# Fitting a helical minibinder to eIF5

Exposed β-strands and loops pose a chemical problem for a helical binder. Its own backbone hydrogen bonds are largely spoken for, so its side chains must cover nonpolar patches while satisfying the polar groups they bury. Here the target was eukaryotic translation initiation factor 5 (eIF5) from Neoptera, and the binder had 91 residues. All structures and binding effects described were computed, not measured.

Target sequence: MGSVNVNRNVSDAFYRYKMPRIQAKVEGKGNGIKTVIVNMVDVAKTIGRPATYPTLYFGCELDVQIQFDFRNERFIVNGSHDATTLQDLLDGFIRKYVLCPACDNPETELMLMVSSKRGTISQGCKACGHHGLLESNHKLNTYILKNPPSLNDK

Starting binder: DKELRRILKKVDVLFEKIIKILKALGEKRRLEEYKEFYKEFRKFVEEAMKKGISKFDEKYRRYLYFLYRFLRRILRRLRRKRERERERERQ

The two are predicted to dock like this:
């Protein structure tokens, strides 16, 4: 049960942005084999994103179906996948959606701008103040636009 | 609708305060970024007013709420930075 740096390219032991390592459990037999990411909620919380976003990113990258069981907090990727593979994919998600392009700080958020045309996704960095259009063109963007983050109390 | 108009005015004021502090700090690159960001906000308001904010307010409300929260966080950090610079000048 270890933790890792949110930014994989930072090896500094004093780097303060830590996240739990992905924990995955393969379930089922034959054609029903699936991988449950048992701590996806905890991981997503540390990077400030809904757990659905990295889970669907995994499905896009692996070209497999995913399932969300929100009642039991189960985030499921079809097929047999080890934690190392999922951890590598998570690093890709973090680089594309979480790290600030100006300062590499992970304290960022996504904002969906509404216009008379299609909606767009911008990214704001709370650490350095950078704001701009999200630089990623990944398939996940369509999902995010249809499934924005929930409104918070504050 | 009244609450949304109040928040729109608050966001406008936040942009002006942030731009003023960025000028005082001499942060030219960030200043230009926030001037452009402010233009984007003004276009958003113009579009919202044409459509009638109450008719499409869920999408606009969500964006406005996140924008308001983000700008408040940035203003707070900029004020702390300006206070630290003032303390150095007194020492």
């Amino acid at each position: 049960m270890g933790s890792v740096n949110v930014n994989r390219n930072v090896s500094d032991a004093f780097y303060r942005y830590k996240m739990p390592r992905i924990q995955a459990k393969v379930e089922g037999k034959g054609n029903g084999i699936k991988t449950v990411i048992v701590n996806m909620v905890d991981v997503a919380k540390t990077i400030g994103r809904p757990a659905t976003y990295p889970t669907l990113y995994f499905g896009c990258e692996l070209d497999v179906q995913i399932q969300f069981d929100f009642r039991n907090e189960r985030f499921i990727v079809n097929g047999s996948h080890d934690a190392t593979t999922l951890q590598d994919l998570l690093d890709g998600f973090i680089r594309k959606y979480v790290l600030c392009p100006a300062c590499d700080n992970p304290e960022t958020e996504l904002m969906l701008m509404v216009s008379s045309k299609r909606g767009t996704i911008s990214q704001g960095c709370k650490a350095c103040g950078h704001h701009g259009l999200l630089e990623s063109n990944h398939k996940l963007n369509t999902y995010i636009l249809k499934n924005p983050p929930s409104l918070n109390d504050k | 609708d009244k609450e949304l108009r109040r928040i729109l005015k608050k966001v406008d004021v936040l942009f002006e305060k942030i731009i003023k502090i960025l000028k005082a700090l001499g942060e030219k690159r960030r200043l230009e970024e926030y001037k452009e960001f402010y233009k984007e906000f003004r276009k958003f308001v113009e579009e919202a007013m044409k459509k009638g904010i109450s008719k499409f307010d869920e999408k606009y409300r969500r964006y406005l709420y996140f924008l308001y929260r983000f700008l408040r966080r940035i203003l707070r950090r900029l004020r702390r930075k300006r206070e630290r610079e003032r303390e150095r000048e007194r020492q």

Each mutant was compared with the baseline, the best design so far. Substitutions always refer to the binder, and residues numbered above 100 to the target.

## 1. F44W/E47Y/I74E

On helix 2, F44 grazed target V114, and E47 grazed V114 and S115; on helix 3, I74 rested against K126. Predicted binding improved, making this mutant the baseline.

W44 hydrogen-bonded to the V114 backbone, Y47 lay against S115, and E74 only brushed C128 and G129. Binder R73 also gained a salt bridge to E109. Tryptophan's ring NH, which phenylalanine lacks, may have helped, though no substitution was tested alone.

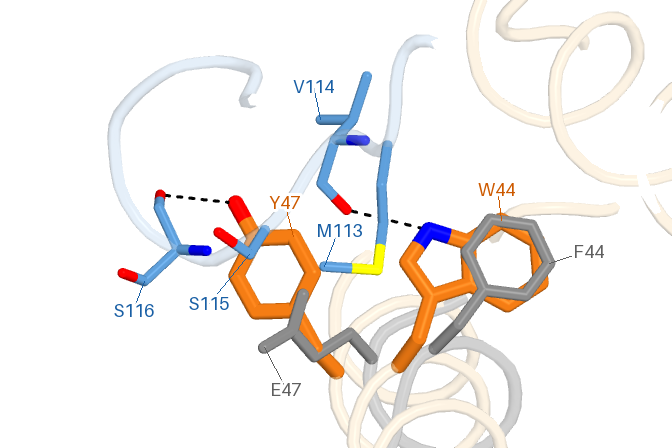
F44W and E47Y beside target M113, V114, S115 and S116, with old side chains gray, new ones orange and target residues blue. In every panel, a dashed line is a polar contact in that particular model; the discussion ignores those that don't recur across predictions.

## 2. R30L/K51E/K59L

R30, on helix 2, hydrogen-bonded to the target's C128 backbone and lay along C128, G129 and H130. K51 had no lasting contact, and helix 3's K59 touched V114. Predicted binding was essentially unchanged, so the baseline stayed.

L30 retained only G129, L59 still met V114, and binder E33 gained hydrogen bonds to H130 and the H131 backbone, perhaps offsetting the lost bond.

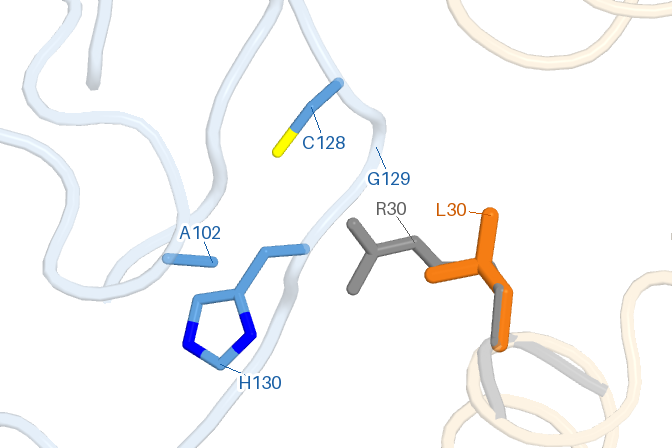
R30L near target C128, G129 and H130.

## 3. Y63L/F66M/R77W

Along helix 3, Y63 covered the target's M111–M113 strand, F66 touched M111, P149 and L151, and R77 hydrogen-bonded to the C128 backbone. Predicted affinity fell sharply.

No reliable complex emerged. Leucine and methionine are nonpolar too, but may have been poor replacements for broad, flat rings.

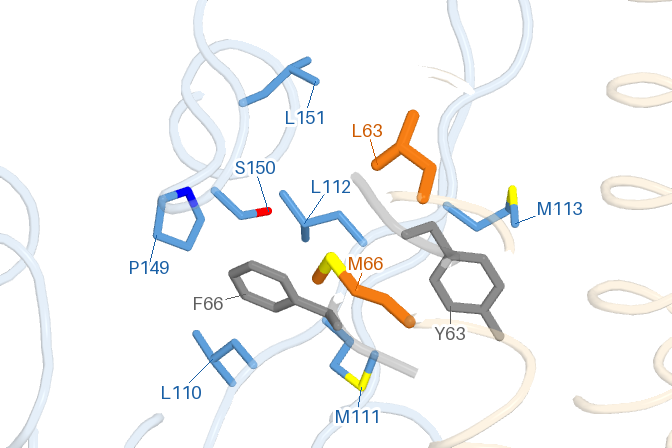
Y63L and F66M by target M111, L112, M113, P149 and L151.

## 4. K59I/Y60R/Y65M

K59 and Y60 both leaned on target V114, and Y65 on L151. Predicted binding was greatly reduced.

The binder could not be placed with confidence. Since position 59 had accepted leucine, suspicion fell more on the lost tyrosines, although β-branched isoleucine also suits helices less well.

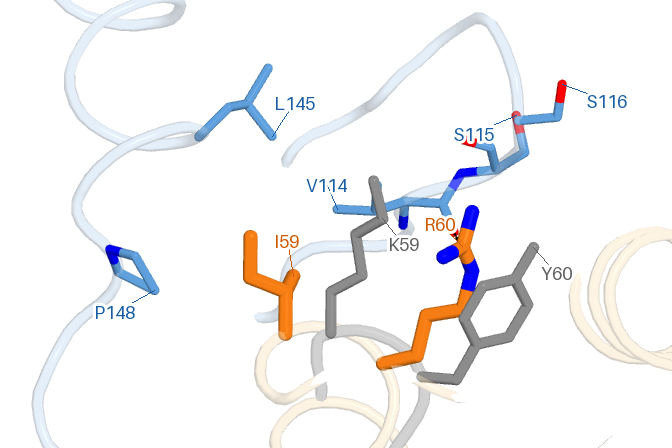
K59I and Y60R near target V114, S115 and S116.

## 5. R30L/Y47D/K50E

R30 still bonded to the target's C128 backbone, Y47 rested on S115, and K50 had no stable partner. Predicted affinity rose, and this mutant became the baseline.

D47 touched S115 and S116 and hydrogen-bonded to the S116 backbone. L30 made only glancing contact, binder E33 again bonded to H130, and F66 lost M111. Because R30L had appeared in a neutral mutant, aspartate accepting a backbone NH was the likelier benefit, though K50E could have contributed.

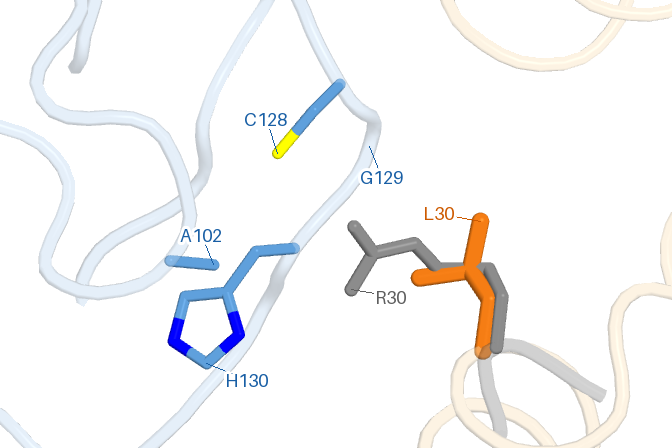
R30L alongside target C128, G129 and H130.

## 6. Y34H/F37V/F66R

On helix 2, Y34 hydrogen-bonded to the target's G129 backbone and F37 lay against H131; F66 covered P149 and L151. Predicted binding was reduced.

H34 shifted to H131, and V37 touched S122, H131 and G132. R66 bonded to the S150 backbone and formed a salt bridge with E109, while binder R69 lost its own. Trading one bridge for another probably did little to repay the lost aromatic contacts.

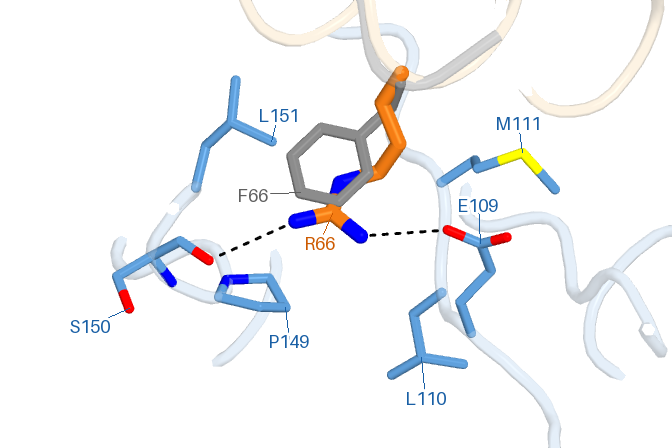
F66R among target E109, M111, P149, S150 and L151.

## 7. Y63S/R73D/E74L

Y63 spanned target M111–M113, R73 paired with E109 despite lying near the positive K126, and E74 skimmed C128 and G129. Predicted affinity dropped steeply.

S63 scarcely reached L112 and P148, while D73 and L74 held no contact. Serine probably left the strand uncovered, and aspartate could not pair with the likewise negative E109.

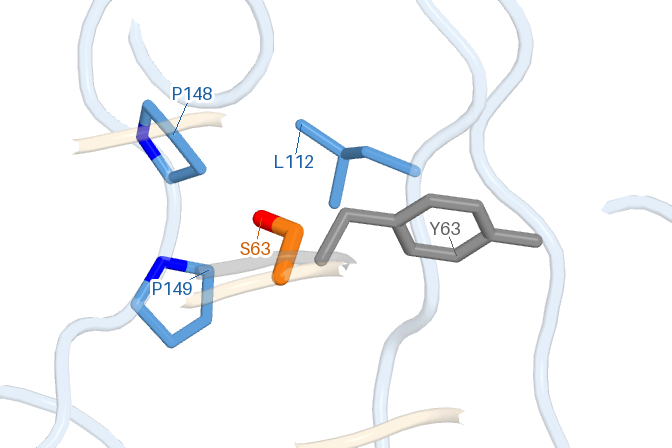
Y63S near target L112, P148 and P149, with the old binder laid onto the new pose.

## 8. R62Q/Y63S/F66K

R62 lay against target P148 and L151 and hydrogen-bonded to the P149 backbone, Y63 covered M111–M113, and F66 met P149 and L151. A large fall in predicted affinity followed.

No dependable pose was found, plausibly because polar side chains replaced both rings facing this nonpolar patch.

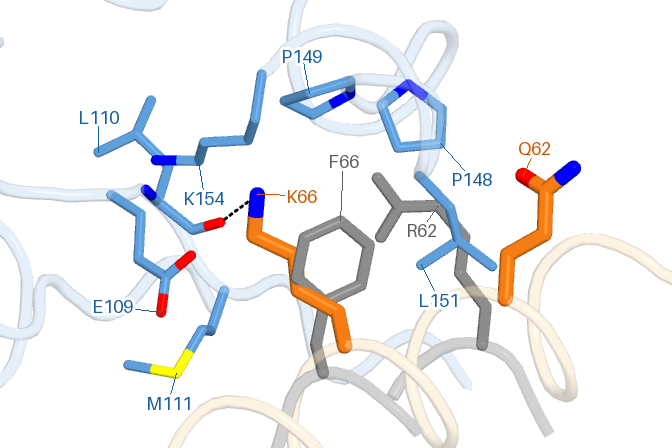
R62Q and F66K near target M111, P148, P149 and L151.

## 9. F37R/K59A/Y60W

F37 rested on target H131, while K59 and Y60 flanked V114. Predicted binding was much reduced.

The binder docked differently, with R37 forming a salt bridge to target D12 and touching target F14. Neither A59 nor W60 kept a contact, suggesting that the original site had lost support around V114.

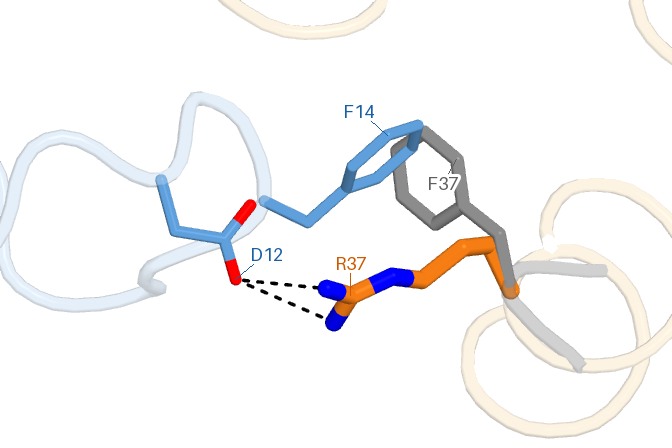
F37R by target D12 and F14, with the old binder laid onto the new pose.

## 10. Y65R/L67I/R77F

Y65 touched target L151, L67 grazed M111, and R77 bonded to the C128 backbone. Predicted affinity held about level, and the baseline was kept.

The pose changed, however. F77 lay against E109, M111, G124–K126 and H131, while R65 and I67 only brushed L151 and V114, respectively. The new ring may have compensated for losses elsewhere, so the old side chains were not necessarily dispensable.

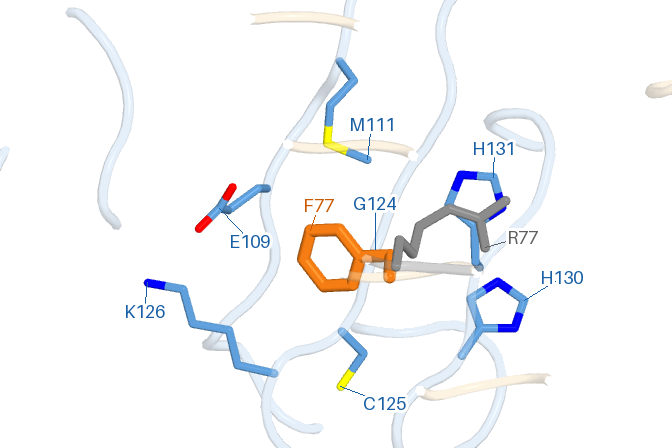
R77F among target M111, G124, C125, K126 and H131, with the old binder laid onto the new pose.

## 11. E33M/R62F/Y63S

E33 hydrogen-bonded to target H130 and the H131 backbone, R62 held the P148–L151 loop, and Y63 covered M111–M113. Predicted binding suffered a large reduction.

M33 touched both histidines without hydrogen bonding, F62 found no steady partner, and S63 kept only L112. Nonpolar bulk apparently did not replace arginine's reach and hydrogen bonding, though Y63S confounded the comparison.

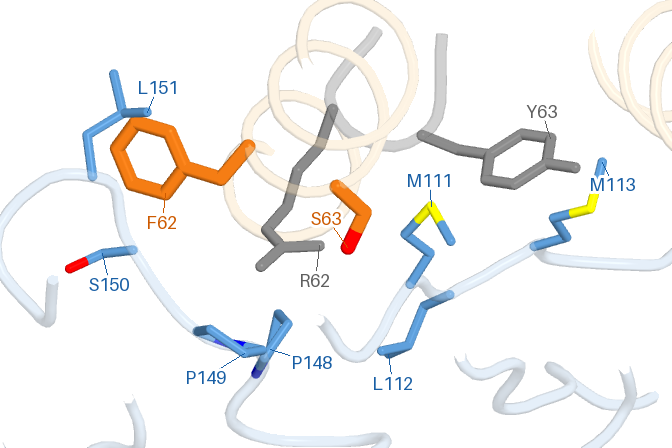
R62F and Y63S facing target M111–M113 and P148–L151.

## 12. W44I/D47Y/R73Y

W44 lay on target M113 and bonded to the V114 backbone, D47 bonded to the S116 backbone, and R73 paired with E109. Predicted affinity fell a long way.

The model gave no trustworthy pose. An earlier baseline had carried Y47, so losing the tryptophan or the salt bridge probably mattered more.

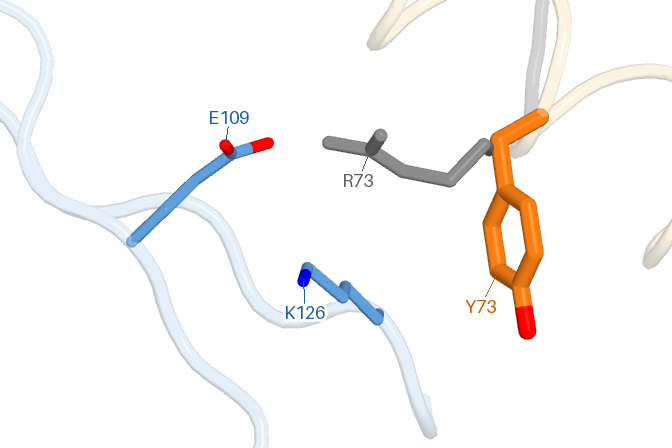
R73Y near target E109 and K126, with the mutant laid onto the earlier design's pose.

## 13. I7L/Y63S/F66S

I7, on helix 1, had no persistent target contact; Y63 covered M111–M113, and F66 met P149 and L151. Predicted binding was reduced.

L7 remained uninvolved, S63 hydrogen-bonded to the L112 backbone, and S66 skimmed E109–M111 and L151. The new bond seemingly could not replace the rings. The contacts did not explain why this loss was milder than with other Y63S mutants.

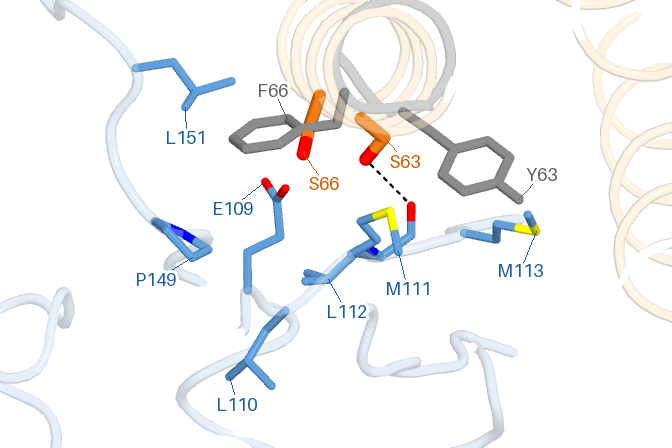
Y63S and F66S near target M111, L112, M113, P149 and L151.

## 14. E40L/R62N/R73D

Helix 2's E40 grazed target H131, R62 bonded to the P149 backbone, and R73 paired with E109. Predicted affinity fell markedly.

L40 just reached M113, while N62 and D73 both lost contact. They were probably too short, and D73 also reversed the charge facing E109.

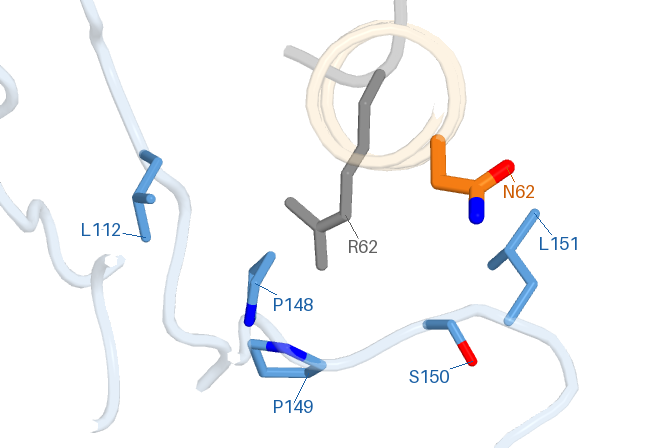
R62N beside target P148, P149, S150 and L151.

## 15. D47G/R62I/R73V

D47 and R62 bonded to the target backbone at S116 and P149, respectively, and R73 bridged to E109. Predicted binding was severely reduced.

No convincing complex formed. None of the new side chains could supply those polar interactions, and glycine and valine may also have destabilized the helices.

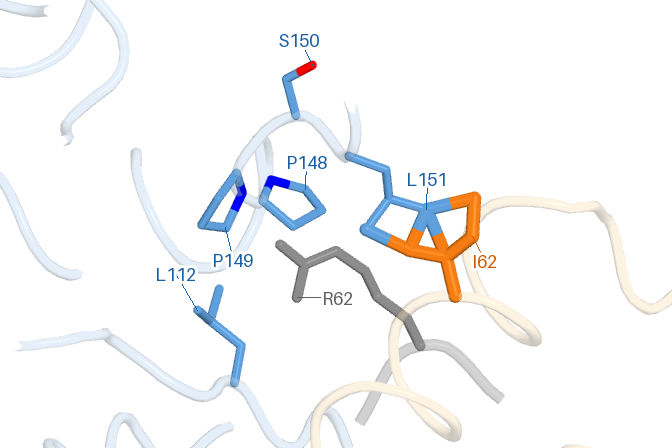
R62I near target P148, P149 and L151.

## 16. F37H/F66M/R77I

F37 touched target H131, F66 covered P149 and L151, and R77 bonded to the C128 backbone. The fall in predicted affinity was large.

In a different pose, H37 hydrogen-bonded to S115 and T120, I77 touched H131, and M66 lost contact. Removing the phenylalanines may have loosened the original fit.

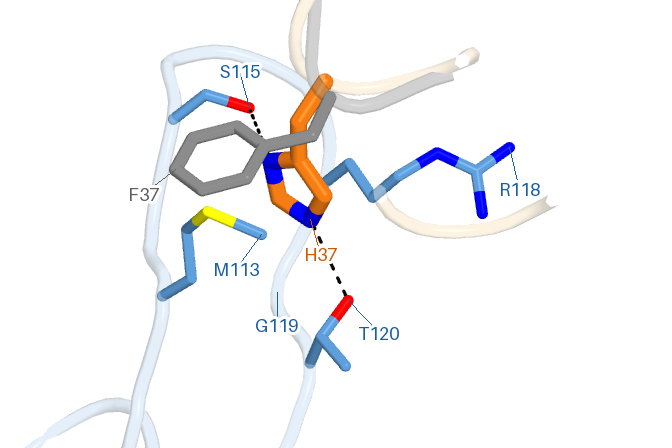
F37H among target M113, S115, R118 and T120, with the old binder laid onto the new pose.

## What the predictions favor

Mutant 5 was best overall, carrying R30L/F44W/E47D/K50E/I74E relative to the start. Its predicted binding was greatly improved over the starting design, with a confidently modelled interface.

Final binder: DKELRRILKKVDVLFEKIIKILKALGEKRLLEEYKEFYKEFRKWVEDAMEKGISKFDEKYRRYLYFLYRFLRRELRRLRRKRERERERERQ

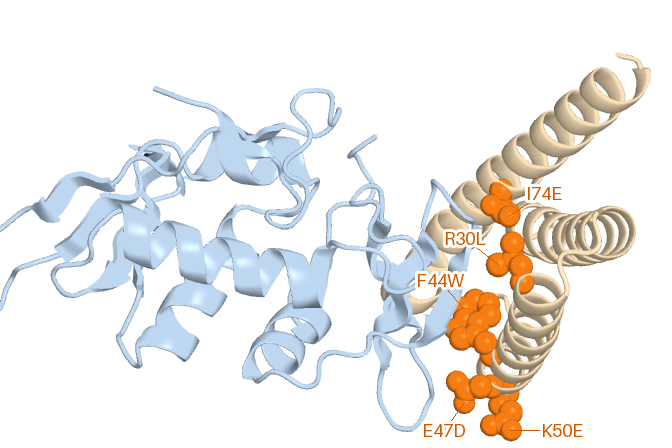
The final complex, with the target pale blue, the binder pale orange and side chains that differ from the start as orange spheres.

Substitutions always came in groups, so these preferences are inferences. The predictions favor aromatic cover from helix 3: Y63 over target M111–M113, F66 against P149 and L151, and Y60 beside V114. F70, never varied, covered M111, G124 and C125. They also favor long arginines: R62 reaching the P149 backbone, and R73 joining R69 at E109.

On helix 2, they favor F37 against target H131 and side chains that hydrogen-bond to exposed backbone: W44 to V114, D47 to S116, Y34 to G129 and E33 to H131. Leucine was tolerated at binder positions 30 and 59.

The changes to avoid are shrinking or charging the rings at 37, 63 and 66, and replacing R62 or R73, especially with an acid facing E109. Every mutant that did so had reduced predicted binding, even when it made new hydrogen bonds or salt bridges.